The surface this binder covers on acyl carrier protein from Bacillota is mostly one helix, together with the loops at either end. A strip of leucine, phenylalanine and methionine runs along it, bordered by aspartates and glutamates. The binder is a 77-residue helical miniprotein that lays its second and third helices across this patch.

Target sequence: MFEEIKAIVAENLGADKDSITPETSFSEDLKADSLDLFEMVMAFEEHFGVDIPAEELEQLKTVGDVMSYVESHKA

Starting binder sequence: SESMAEVAAALRRVPELLEQLAATSPRDNRRIMALLAQMHELARRVPSLRRRIWAIIRRVIRRFKRLRRELREAAAQ

Co-folded model of the target and the binder:
């Protein structure tokens, strides 16, 4: 799971996969703007088959937050 | 009710909206984000349209980013 999440983050935000940790912040560390985040979150939804409402998106600030969300909402 | 008509109207207006947004500053992301959020919510409420709506959202994002990049390059010359 973590490796898959890192791959998606690296592809969508242009980050070095090996530098990503659960504490990595999308906006602060990777300088993602709102369009980048929206597109990346849709990639997560598609890959893992989960729904992430806009309200939940604001709570997902780090890679670890995404991991926790996917794990708790994955079938 | 209004979901299908709203999607159709948005699709016909996307090229014009993108041209207008690309002519303004990147801070106009608010307008495009509001449209995308509405379409994303529609896809959640009507799962049978999800794949089509998502394809449209991705196309809009790619086109907007490309237009923004082209304007930045033109201004640099």
């Amino acid at each position: 799971m973590f490796e898959e999440i890192k791959a998606i983050v690296a592809e969508n935000l242009g980050a070095d996969k090996d530098s990503i940790t659960p504490e990595t912040s999308f906006s602060e560390d990777l300088k993602a703007d709102s369009l980048d985040l929206f597109e990346m979150v849709m990639a997560f939804e598609e890959h893992f088959g989960v729904d992430i409402p806009a309200e939940e998106l604001e709570q997902l600030k780090t890679v670890g937050d995404v991991m926790s969300y996917v794990e708790s909402h994955k079938a | 009710s209004e979901s299908m008509a709203e999607v159709a109207a948005a699709l016909r207006r996307v090229p014009e909206l993108l041209e207008q947004l690309a002519a303004t500053s990147p801070r106009d992301n608010r307008r495009i984000m509001a449209l995308l959020a509405q379409m994303h919510e529609l896809a959640r409420r009507v799962p049978s349209l999800r794949r089509r709506i998502w394809a449209i959202i991705r196309r809009v994002i790619r086109r907007f980013k490309r237009l923004r990049r082209e304007l930045r390059e033109a201004a640099a010359q």

All structures here are computed, and every effect on binding is a prediction that has not been checked by experiment.

The target's hydrophobic strip consists of L35, F38 and M42, and its acidic border includes D33, D36, E39, E45, E46 and D51. Each variant makes one mutation in the template, meaning the best design so far, which at first is the starting binder.

M33S, in the binder's second helix, ranks worse than the template. The methionine lies against target S34, L35 and F38, and with serine in its place the binder cannot be positioned reliably. A small polar side chain is probably poor cover for this largely oily spot.

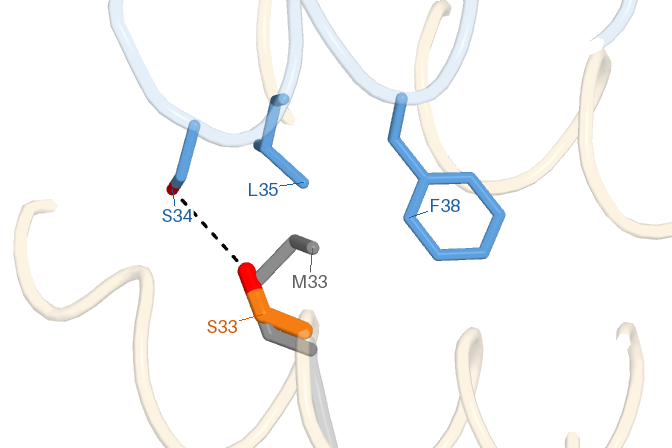
M33S beside target S34, L35 and F38, with the old side chain in gray, the new one in orange and target residues in blue. Only one of the repeated predictions is pictured each time, with dashes for its possible hydrogen bonds; a bond that most other predictions lack is treated as absent in the text.

R44H, farther along the same helix, leaves the ranking about where it was. The arginine only grazes target D51, whereas histidine rests against D51 and I52 and hydrogen bonds to E45. Meanwhile, binder N29 and I32 lose touch with target L35, so gains and losses may cancel. The template keeps R44.

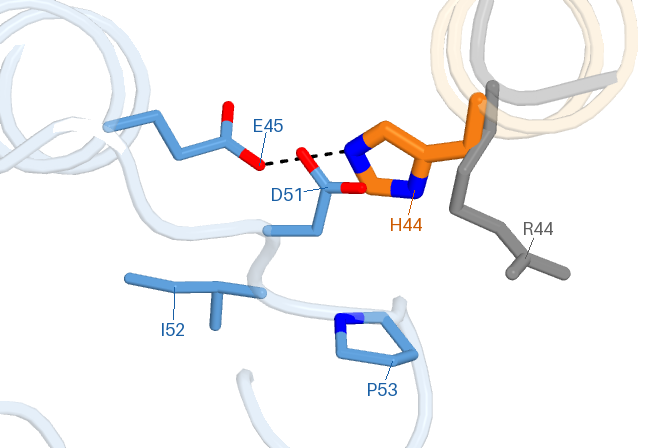
R44H with target E45, D51, I52 and P53.

M33V ranks about level with the template. Valine still meets target S34 and L35, although it no longer reaches F38. Set beside the serine result, this suggests that hydrophobic character matters more here than length. Methionine stays.

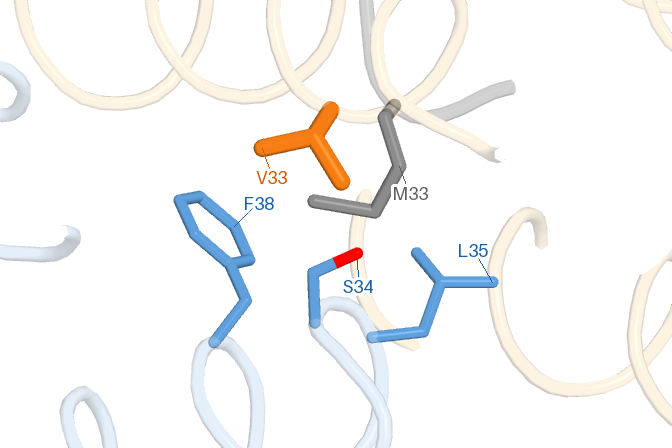
M33V with target S34, L35 and F38.

Next door in the second helix, I32M makes no real difference to the ranking. Both side chains contact target L35, while binder N29 slips away from that leucine in the variant. One hydrophobic residue seems to serve as well as the other, and the mutation is not carried forward.

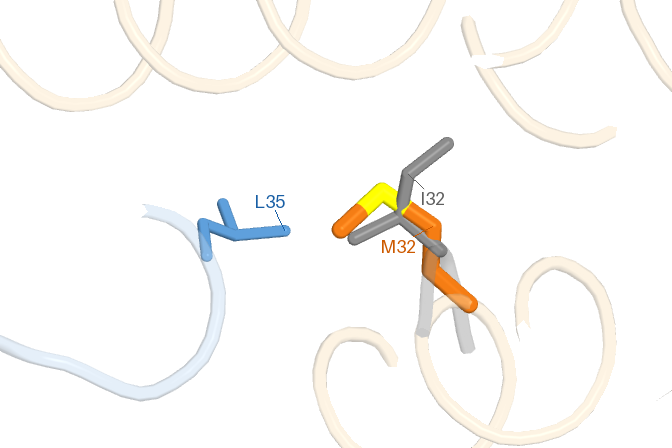
I32M beside target L35.

With M33G, the design ranks worse. Glycine has no side chain to offer target S34, L35 and F38, and the modeled complex becomes uncertain. This fits a need for some hydrophobic bulk at the position, though glycine's tendency to loosen helices could also contribute.

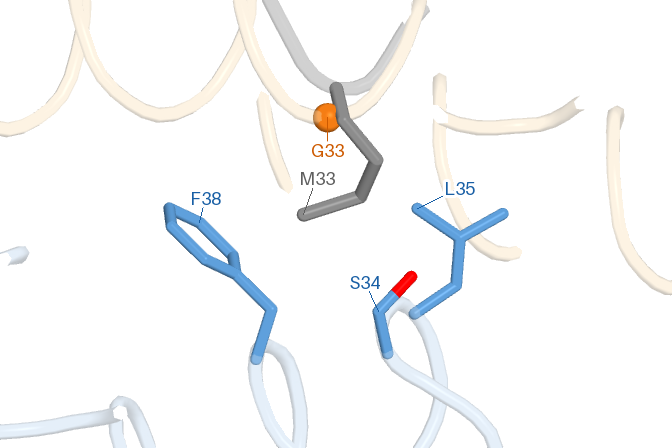
M33G with target S34, L35 and F38.

R68E, toward the end of the binder's third helix, ranks far better. The arginine forms a salt bridge with target D33, and glutamate instead puts a negative charge near that aspartate, which would normally be unfavorable. Elsewhere, binder R44 gains contact with target P53 and binder R58 with target M42, while binder N29, I32 and F64 come away from target L35. The binder may be settling differently, but the contacts do not explain so large a gain. This variant becomes the template.

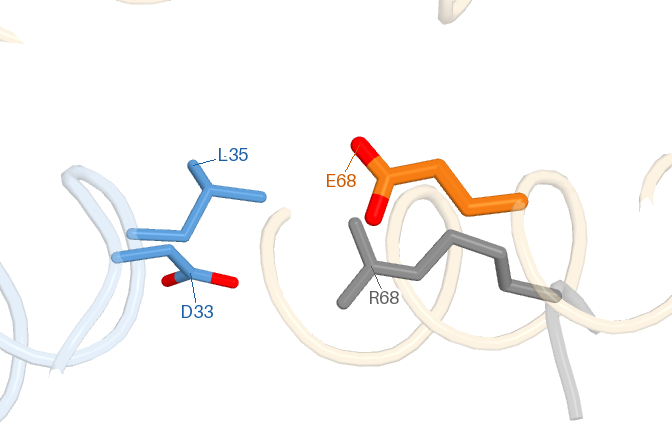
R68E with target D33 and L35.

H40K, in the second helix, ranks better than this new template. Histidine sits against target F38 and E45 and hydrogen bonds to the latter. Lysine keeps both neighbors, makes a salt bridge with E45 and adds a hydrogen bond to the backbone of target I52. Its flexible carbon chain and charged tip plausibly suit the boundary between oily and acidic surface. Binder R44 loses its contact with target P53, and binder R51 a salt bridge with target E46, but K40 joins E68 in the template.

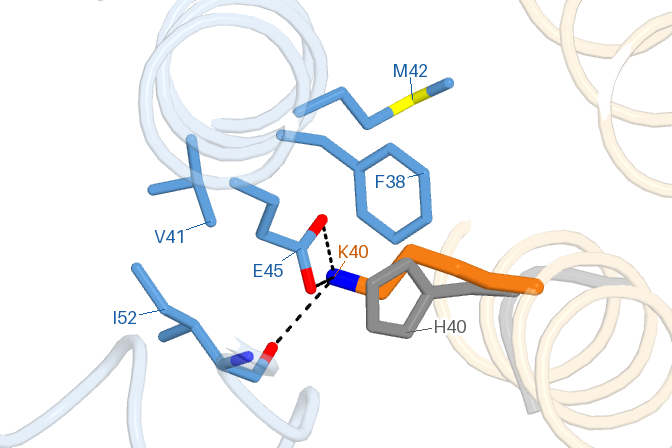
H40K with target F38, V41, M42, E45 and I52.

At the same position, K40R ranks far worse. Arginine preserves the contact with target F38, the salt bridge to E45 and the hydrogen bond to the I52 backbone, giving up only the close fit against E45. That hardly accounts for the size of the drop. Perhaps its broad, flat tip fits less comfortably than lysine's compact one.

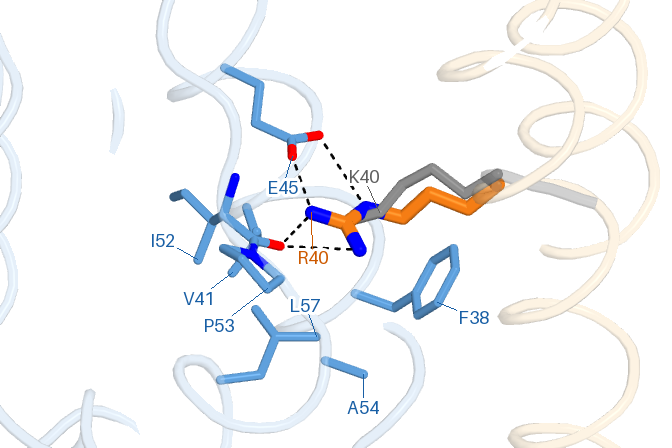
K40R with target F38, V41, E45, I52, P53, A54 and L57.

The variant carrying L36A ranks far worse than the template. This second-helix leucine leans on target F38, and shortening it to alanine leaves no dependable placement for the binder. Since alanine is well suited to helices, the likelier cause is lost hydrophobic contact with the aromatic ring.

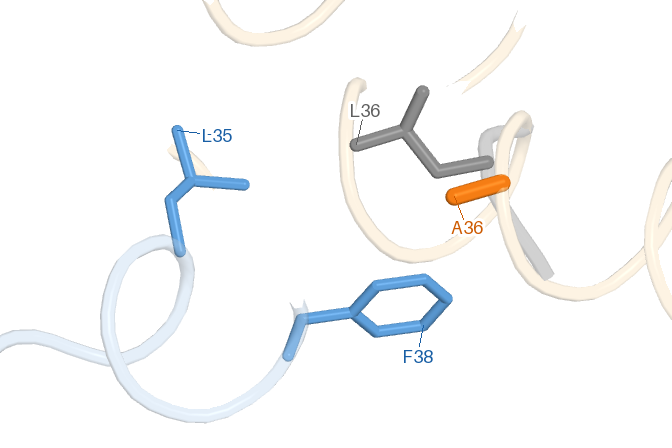
L36A with target L35 and F38.

K40Q ranks worse. Glutamine hydrogen bonds to target E45 but lacks lysine's salt bridge, its contact with F38 and its bond to the I52 backbone. Binder R44 takes over those polar interactions, while binder W54 loses contact with target E45. The neighbor's help is apparently no substitute for a lysine that engages both the oily and the acidic surface.

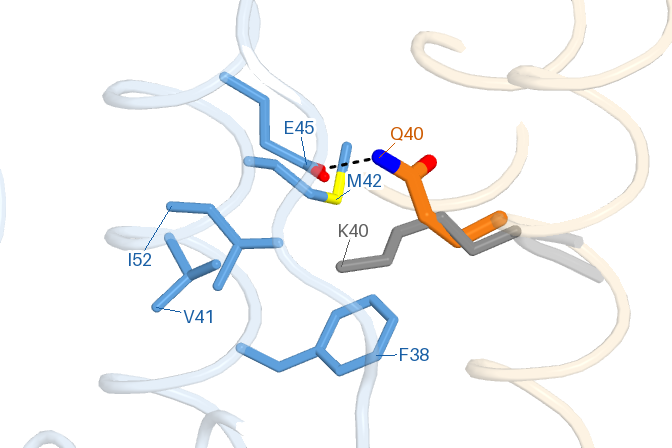
K40Q with target F38, V41, M42, E45 and I52.

In the middle of the third helix, I61H gives a design that ranks far worse. Isoleucine nestles against target L35 and E39, and with histidine there is no trustworthy model of how the proteins meet. A rigid, more polar ring probably cannot fill the space beside L35 as the branched hydrocarbon does.

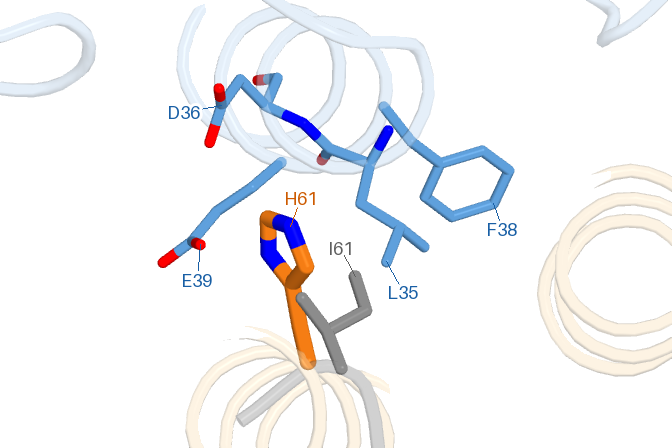
I61H with target L35, D36, F38 and E39.

N29Q, near the start of the second helix, ranks worse. In the current template, asparagine hydrogen bonds to target S34. The longer glutamine bonds to target D33 instead and touches D33 and L35. Binder M33 gains contact with target L35, and binder K65 trades its salt bridge to target D33 for one to E39. Binder I57 and I61 also lose their hold on target F38 and L35, respectively, so new contacts at the rim may come at the expense of the center.

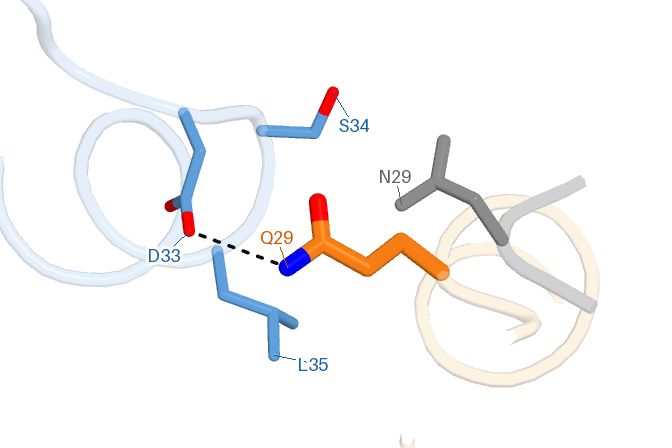
N29Q with target D33, S34 and L35.

F64M, in the third helix, also ranks worse. Phenylalanine and methionine each just brush target L35, so the direct contacts offer little explanation. The cost may be indirect, as neighboring binder K65 moves against target D36 and loses its salt bridge with target D33.

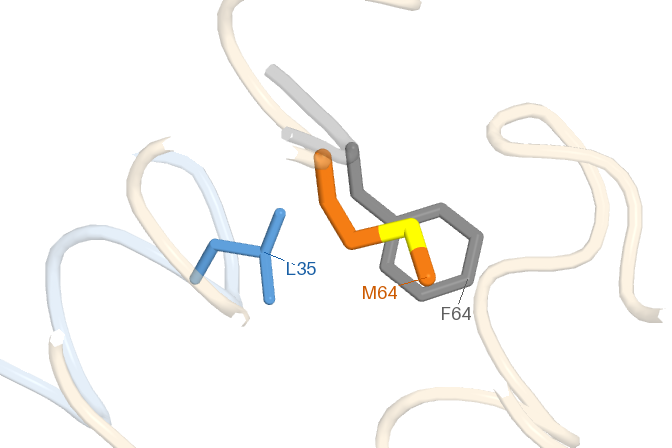
F64M beside target L35.

At the start of the third helix, R50N makes the ranking worse. Arginine has only a glancing contact with target E46 in this template, and asparagine has no consistent partner at all. Removing a positive charge near so acidic a surface could matter even without a close contact.

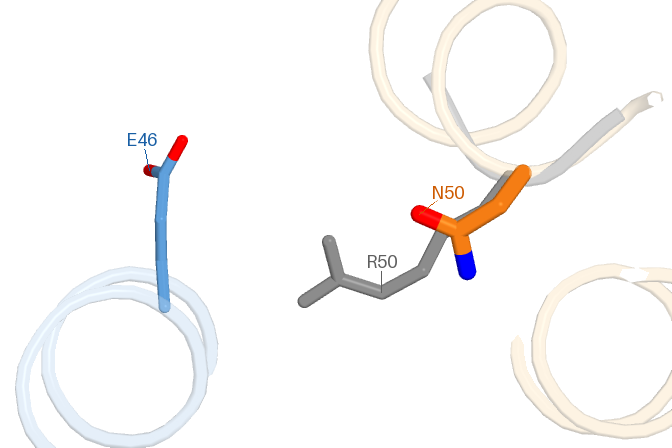
R50N beside target E46.

K65T ranks far worse. From the third helix, lysine forms salt bridges with target D33 and D36 and lies alongside L35. Short, neutral threonine loses the bridges and scarcely reaches the leucine. Those losses probably explain the drop, which comes despite a new contact between binder M33 and target L35.

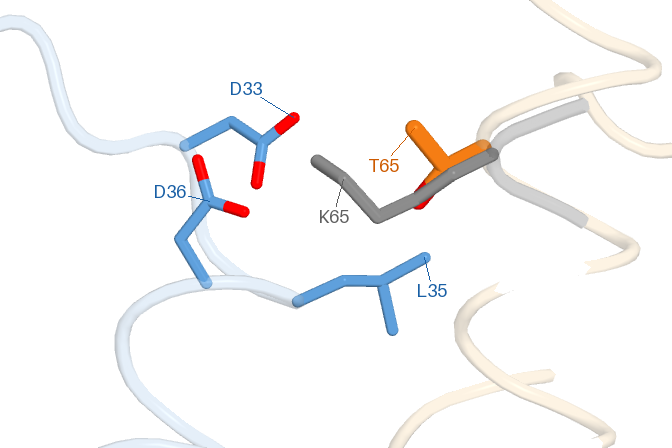
K65T with target D33, L35 and D36.

W54H, early in the third helix, ranks better. Tryptophan spreads over target M42, E45 and E46, while histidine retains M42 and E46 and adds a hydrogen bond to E46. Binder R50 gains a salt bridge with target E45 and a hydrogen bond to the backbone of target V50. Binder K40 now rests against target M42 rather than E45, keeping its salt bridge. The smaller ring may suit this acidic edge while making room for its neighbors, and the mutation is kept.

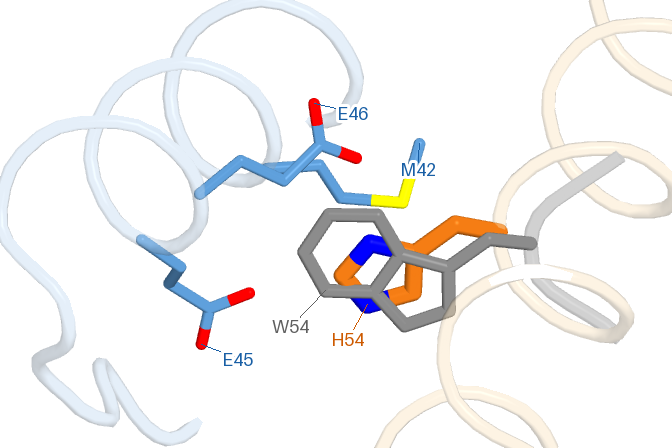
W54H with target M42, E45 and E46.

The best design overall combines H40K, W54H and R68E. It ranks far better than the starting binder, and its interface is predicted with confidence.

Final binder sequence: SESMAEVAAALRRVPELLEQLAATSPRDNRRIMALLAQMKELARRVPSLRRRIHAIIRRVIRRFKRLERELREAAAQ

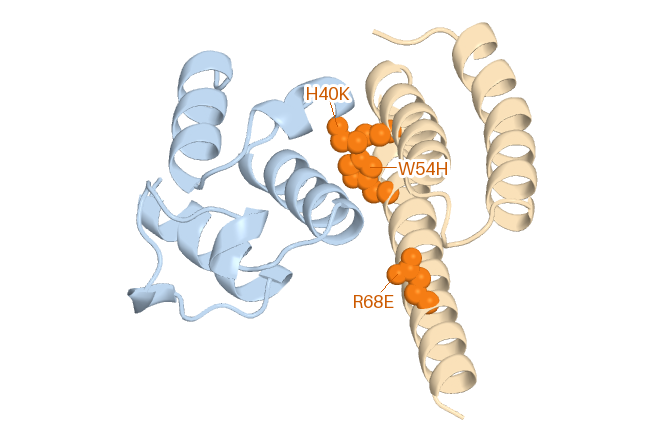
The whole final complex, with the target in pale blue, the binder in pale orange and the side chains changed by H40K, W54H and R68E as orange spheres.

For this target, the predictions favor hydrophobic cover over L35, F38 and M42, supplied by binder M33, L36, I57 and I61. Shrinking L36 to alanine or replacing I61 with histidine carries a large predicted cost. Binder position 33 accepts valine as well as methionine, but fares worse with serine or glycine.

Around that center, the models favor particular polar partners for the acidic border. Binder K65 reaches target D33 and D36, while binder R50, R58 and R62 pair with other acidic residues. At binder position 40, lysine facing target E45 outranks histidine, glutamine and arginine, and at position 54, histidine facing target E46 outranks tryptophan.

Positive charge is not favored everywhere, since binder position 68 does far better with glutamate than arginine, for reasons the contacts leave open. Otherwise, the predictions argue against removing the charge at binder positions 40, 50 and 65, and against assuming that a similar side chain will do: K40R, N29Q and F64M all look mild, and all rank worse.